# Side-chain replacements in a minibinder against the toxin RelE

The target was the addiction module toxin RelE from an unclassified Acidobacteriota bacterium, possibly a single domain of it. The site spanned strands, loops and a C-terminal helical region, mixing basic side chains with hydrophobic patches.

Target sequence: MSWTVSYTETAAKAIRKLDPQVKARVRAAIDALREDPHRGKSLQLTLKGLYSWRTGDWRILYRIEAQKIQILVITVGHRREVYDRIRELLK

Starting 66-residue binder: GEENENEDEGLPRPEREKNTALDEFMALVALGERPIPRSVILRFWIALQAGDYRRASRILNDWAAQ

The two are predicted to dock like this:
Amino acid sequence: MSWTVSYTETAAKAIRKLDPQVKARVRAAIDALREDPHRGKSLQLTLKGLYSWRTGDWRILYRIEAQKIQILVITVGHRREVYDRIRELLK
Amino acid sequence: GEENENEDEGLPRPEREKNTALDEFMALVALGERPIPRSVILRFWIALQAGDYRRASRILNDWAAQ
Repeated sequence: MSWTVSYTETAAKAIRKLDPQVKARVRAAIDALREDPHRGKSLQLTLKGLYSWRTGDWRILYRIEAQKIQILVITVGHRREVYDRIRELLK
Repeated sequence: GEENENEDEGLPRPEREKNTALDEFMALVALGERPIPRSVILRFWIALQAGDYRRASRILNDWAAQ
């Protein structure tokens, strides 16, 4: 009925650093995903079961592990962080 | 009214496509299982700067599917 939620170290750290208002929205979104994790957008990457849930510029990226009835939150981030990350990786 | 393909209701199509490409990049980096080659990242960046968000997504997905 309700899915369990696990967090990578990256996801846990990202959530801990969020502004309190954003953190509350992210936690509420994760709680909602526990009832129906397929409501997020499925990504087309090589790893099947990857999904995105967005609220404004923030996104929750997660994996559905159906055999474990588990949601693994991969990361949470602001879209602006992608540009910062690209700059780092191109150095 | 028309529906968005994601939870960003009311966003114009180019913005939705941009969000998709950004989410895909973020997911690949966060998983970290297979480093994205610098050449792929550069092509992705160039497509983003040109506003060609479908191409940006295609670059990532073509590489990821290898």

All structures and binding effects described here were computed, not measured. Each round modified the current lead, meaning the best design up to that point.

## 1. R38V/W45V

In binder helix 2, Arg38 lay against target Leu90 and hydrogen-bonded to its backbone, while Trp45 covered target Tyr83 and Ile86. Bearing R38V/W45V, the binder was predicted to bind less strongly, and the pair was dropped. Val38 only grazed Leu90, and Val45 kept just Ile86, suggesting that one or both valines were too short.

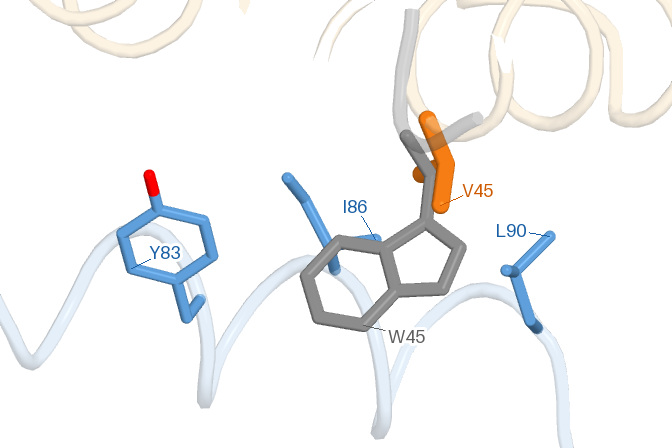
W45V beside target Tyr83, Ile86 and Leu90, with the old side chain gray, the new one orange and target residues blue. In every panel, a dashed line is a polar contact in that particular model; only those that persist from model to model count as bonds in the text.

## 2. L22V

Leu22, in binder helix 1, rested against target Arg79, Val82 and Tyr83. Our model suggested that L22V enhanced recognition of the target, and the variant became the current lead. Val22 still reached Arg79 and Val82 but made no new contact, so the contacts did not explain the gain.

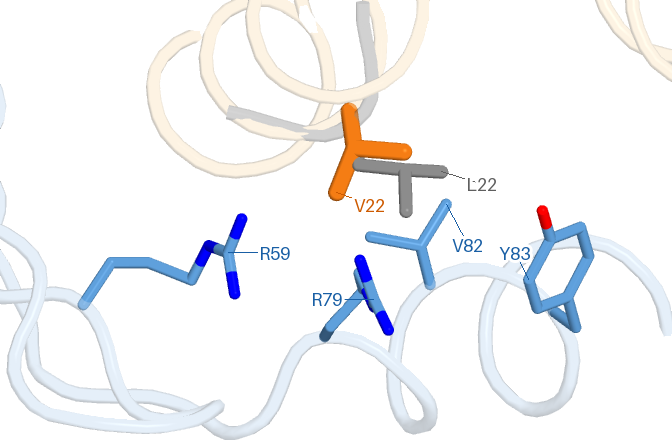
L22V among target Arg59, Arg79, Val82 and Tyr83.

## 3. L31E/S57Y

Leu31 in binder helix 1 touched target Ile74, whereas Ser57 in helix 3 had no consistent partner. The model suggested that L31E/S57Y left affinity higher than before, and both replacements were carried forward. Glu31 lay against target Leu50 and Ile74 and formed a salt bridge with Arg63, while Tyr57 reached target Leu45. Either the charge pair or the added aromatic surface could have helped.

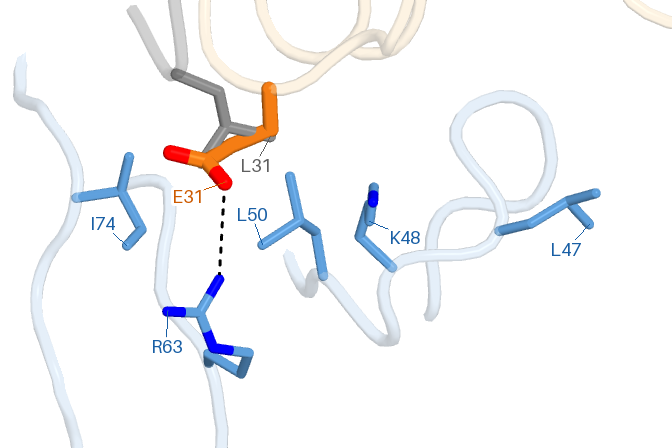
L31E near target Leu50, Arg63 and Ile74.

## 4. A27I/A64M

Ala27 in binder helix 1 grazed target Leu43, Thr46, Leu50 and Leu61, and Ala64 in helix 3 brushed target Leu45. The A27I/A64M variant's predicted engagement faded, and it was set aside. Ile27 met target Leu50 and Leu61, and Met64 met Thr46. However, binder Asp23 lost its salt bridge to target Lys41, and binder Glu24 its hydrogen bond to the Leu45 backbone. The added bulk may have displaced these neighbours.

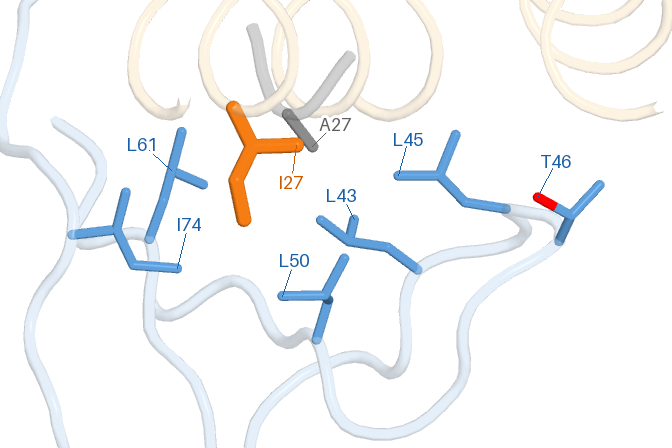
A27I facing target Leu43, Thr46, Leu50 and Leu61.

## 5. N6M/V22L

Asn6, in the binder's N-terminal loop, touched target Trp53, and Val22 now contacted target Val82 and Tyr83. Bearing N6M/V22L, the binder was predicted to bind with about the same strength, so the current lead stood. Met6 stayed on Trp53, and Leu22 added target Arg79. Position 22 appeared to accept either aliphatic residue, although the two replacements could have offset each other.

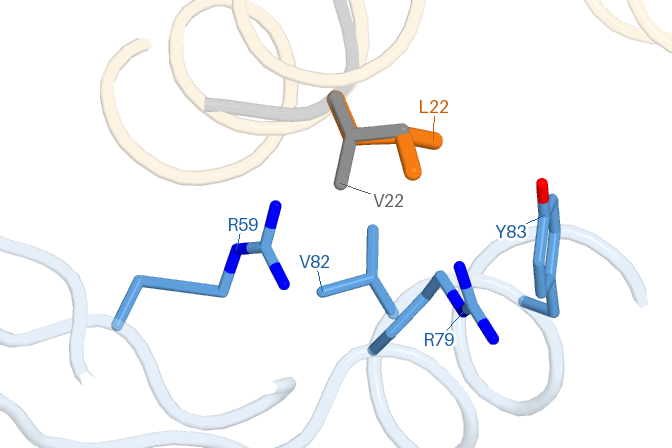
V22L beside target Arg79, Val82 and Tyr83.

## 6. D23E/G32Y

Asp23 in binder helix 1 formed salt bridges with target Lys41 and Arg59 and a hydrogen bond with Ser52. Binder loop residue Gly32 skimmed target Thr46. Our model suggested that D23E/G32Y greatly hindered recognition, and neither was kept. Glu23 preserved those polar links, and Tyr32 found no lasting partner, leaving the size of the loss unexplained. Strain from the longer acid or loss of glycine's backbone freedom may have contributed.

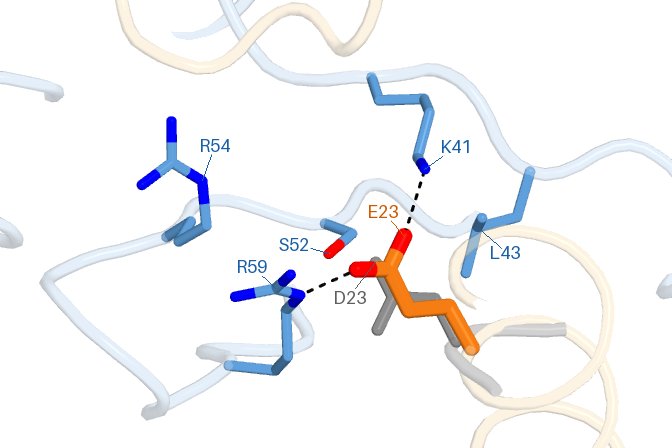
D23E among target Lys41, Ser52 and Arg59.

## 7. V22W

Binder Val22 sat against target Val82 and Tyr83. The model suggested that V22W left affinity far lower than before, so valine stayed. Trp22 added target Arg79, but nearby binder Met26 lost target Arg59 and Leu61. The indole was probably too large for a space that accommodated valine or leucine.

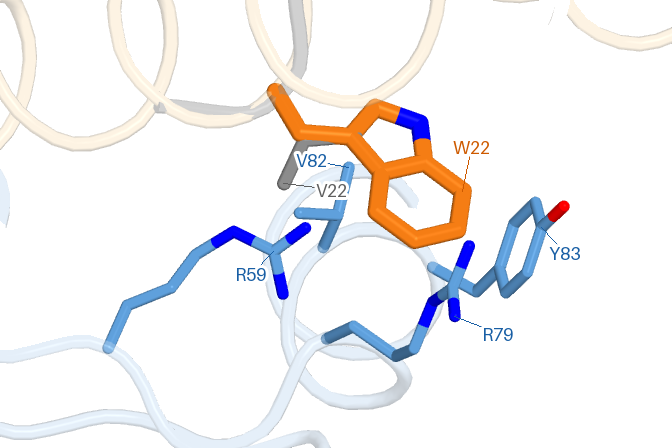
V22W near target Arg59, Arg79, Val82 and Tyr83.

## 8. A27V

Binder Ala27 lay in light contact with target Leu43, Thr46, Leu50 and Leu61. The A27V variant's modelled engagement weakened, and alanine was retained. Val27 pressed on Leu50 and Leu61, while the binder's Asp23 and Glu24 lost the same links as in round 4. This recurrence suggested that a branched side chain here pushed helix 1 away from the target loop.

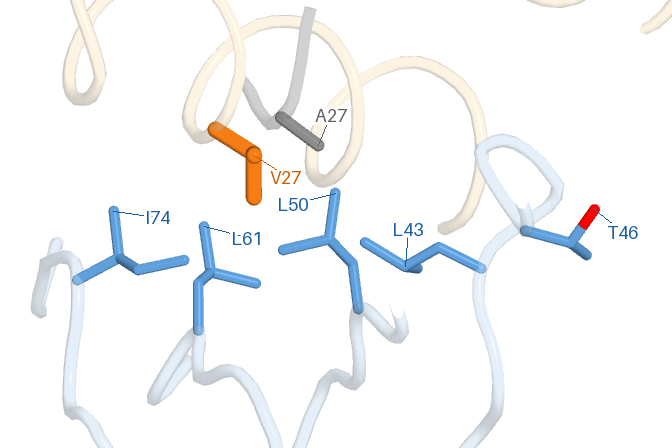
A27V facing target Leu43, Thr46, Leu50 and Leu61.

## 9. E33Y/I41F

Binder loop residue Glu33 formed a salt bridge with target Lys48, and Ile41 in helix 2 leaned on target Leu89 and Leu90. Bearing E33Y/I41F, the binder was predicted to bind far less strongly and was discarded. Tyr33 merely brushed target Leu47, while Phe41 exchanged Leu90 for Ile86. The lost charge pair, the shifted packing or both may have been responsible.

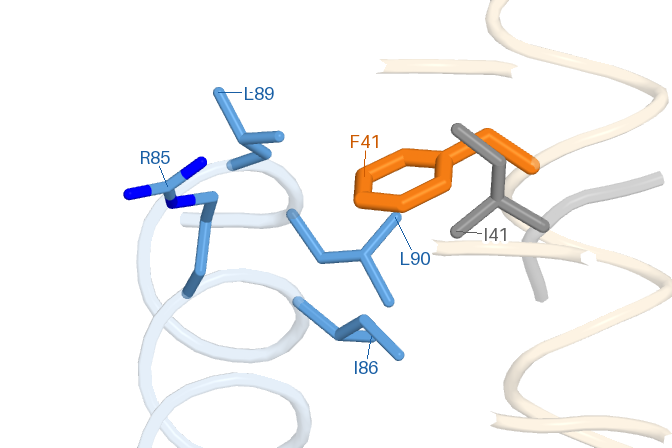
I41F beside target Ile86, Leu89 and Leu90.

## 10. N4S

Asn4, in the binder's N-terminal loop, had no stable target contact. Our model suggested that N4S did not appreciably affect recognition, and it was not adopted. Ser4 only skimmed target Arg39 and Gly40, consistent with a peripheral position.

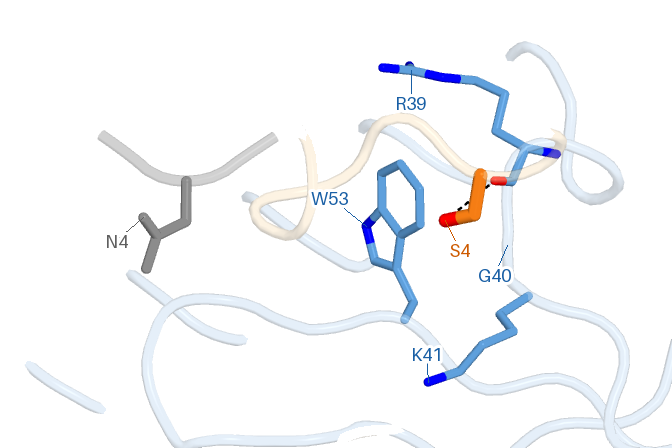
N4S near target Arg39 and Gly40, with the old binder superimposed on the new pose.

## 11. E24L

Glu24 in binder helix 1 contacted target Leu43 and Leu45 and hydrogen-bonded to the backbone of Gln44 and Leu45. The model suggested that E24L left affinity lower than before, so glutamate stayed. Leu24 touched only Gln44, and binder Leu28 lost target Leu45 and Thr46. The carboxylate had probably anchored this loop through bonds that a leucine side chain cannot make.

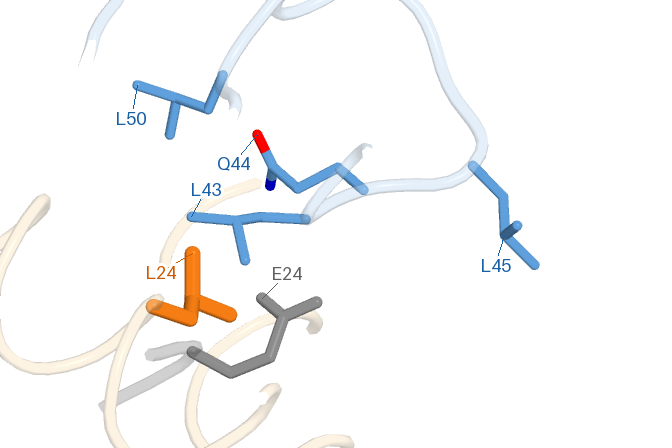
E24L along target Leu43, Gln44 and Leu45.

## 12. F44W

Phe44 in binder helix 2 rested on target Ile86. The F44W variant's predicted engagement fell sharply, and it was rejected. Trp44 added target Val82, but binder Glu15 lost its salt bridge to target Arg79, and binder Asn19 left target Arg54. The larger ring may have shifted how helix 1 sat on the target.

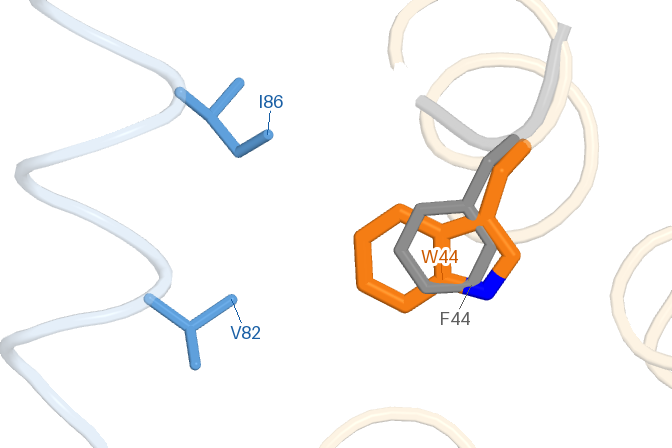
F44W beside target Val82 and Ile86, with the old binder superimposed on the new pose.

## 13. L42P/L60K

Leu42 in binder helix 2 touched target Leu90, and Leu60 in helix 3 grazed target Leu45. Bearing L42P/L60K, the binder was expected to bind much less strongly, and the pair was dropped. Both new residues contacted the same partners, but binder Arg38 lost its hydrogen bond to Leu90. Proline may have distorted helix 2, or lysine may have been ill suited to nonpolar surroundings.

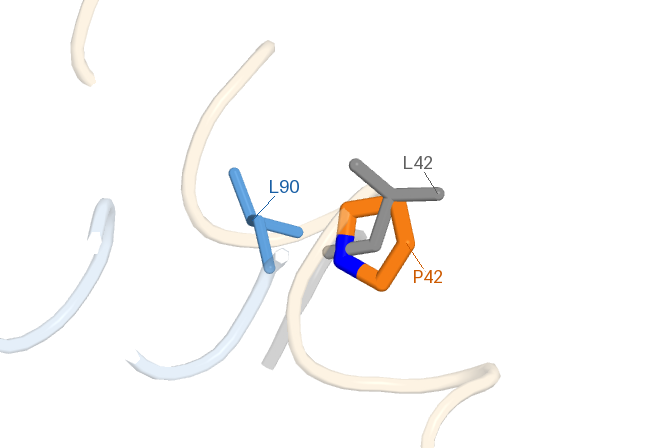
L42P next to target Leu90.

## 14. D8A/L11F

In the binder's N-terminal loop, Asp8 formed salt bridges with target Lys41 and Arg54, and Leu11 brushed Arg54. Our model suggested that D8A/L11F left recognition essentially unaffected, and the current lead stood. Neither new residue held a target contact, suggesting that these loop salt bridges contributed little.

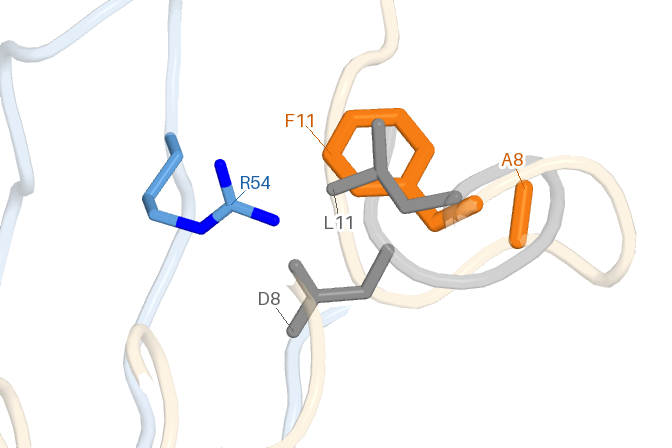
D8A/L11F near target Arg54, with the old binder superimposed on the new pose.

## 15. R38F

Binder Arg38 touched target Leu90 and hydrogen-bonded to its backbone. The model suggested that R38F left affinity about where it was, and arginine was retained. Phe38 kept the packing without the bond, so reaching Leu90 may have mattered more than bonding to it.

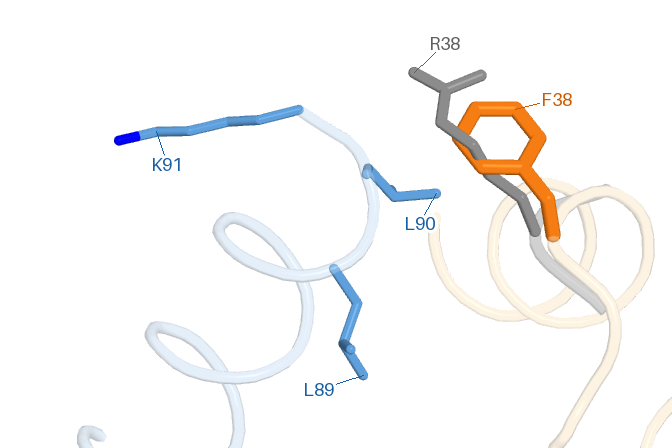
R38F beside target Leu89, Leu90 and Lys91.

## 16. E31Q/L60F

Binder Glu31 contacted target Leu50 and Ile74 and paired with Arg63, while binder Leu60 grazed target Leu45. The E31Q/L60F variant's computed engagement faded steeply, and it was set aside. Gln31 moved to target Thr46 and Lys48, and Phe60 still scarcely reached Leu45. Lost contacts at position 31 or crowding within the binder at position 60 could have caused the decline.

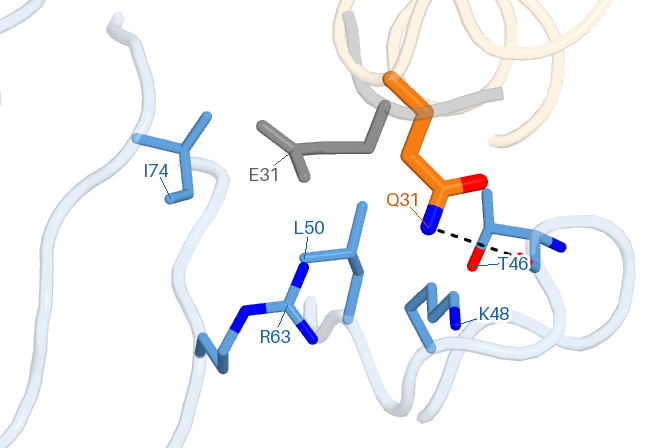
E31Q among target Thr46, Lys48, Leu50, Arg63 and Ile74.

## 17. K18E/V22L

In binder helix 1, Lys18 lay near the similarly charged target Arg79, and Val22 touched target Val82 and Tyr83. Bearing K18E/V22L, the binder was predicted to bind more strongly and became the current lead. Glu18 took over the Arg79 salt bridge from binder Glu15 and hydrogen-bonded to Tyr83, while Leu22 kept valine's partners. Turning repulsion into attraction was a plausible cause, although K18E was never tested alone.

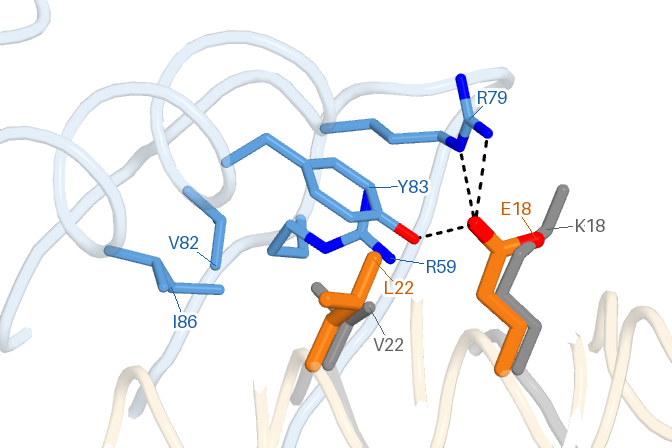
K18E/V22L beside target Arg79, Val82 and Tyr83.

## 18. E31L

Binder Glu31 still lay against target Leu50 and Ile74 and paired with Arg63. Our model suggested that E31L made little difference to recognition, so glutamate stayed. Leu31 kept both nonpolar contacts without the salt bridge. The charge therefore seemed dispensable, pointing indirectly to Tyr57 as the source of the gain in round 3.

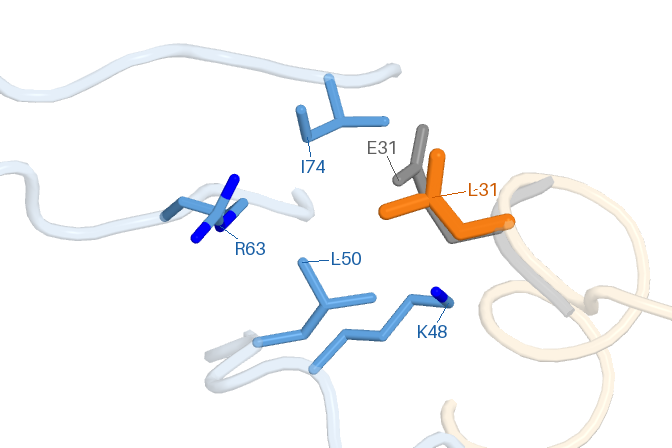
E31L near target Leu50, Arg63 and Ile74.

## Final design and target preferences

The best design came from round 17 and was predicted to bind far better than the start, with a confidently modelled interface. It carried K18E/L31E/S57Y, position 22 having returned to leucine.

Final sequence: GEENENEDEGLPRPEREENTALDEFMALVAEGERPIPRSVILRFWIALQAGDYRRAYRILNDWAAQ

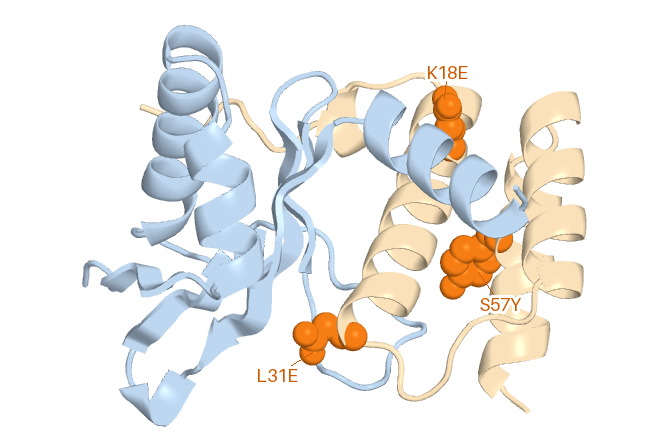
The final complex, with the target pale blue, the binder pale orange and the K18E/L31E/S57Y side chains as orange spheres.

The predictions favored acidic residues along binder helix 1: Glu18 facing target Arg79, Asp23 between target Lys41 and Arg59, and Glu24 on the backbone of target Gln44 and Leu45. Alongside these, they favored valine or leucine at binder position 22, alanine at 27, and glutamate or leucine at 31 to reach target Leu50 and Ile74.

Hydrophobic packing carried much of the remaining modelled interface. Binder Ile41, Leu42, Phe44 and Trp45 covered the target's C-terminal helical region, supported by arginine or phenylalanine at 38, while binder Leu28 and Tyr57 met target Leu45. The changes tried in the N-terminal loop mattered little.

The predictions disfavored tryptophan at binder positions 22 and 44, branching at 27 and leucine at 24. Paired replacements also argued, less specifically, against shortening the large side chains of helix 2 or introducing proline there, and against D23E/G32Y, E33Y/I41F and E31Q/L60F.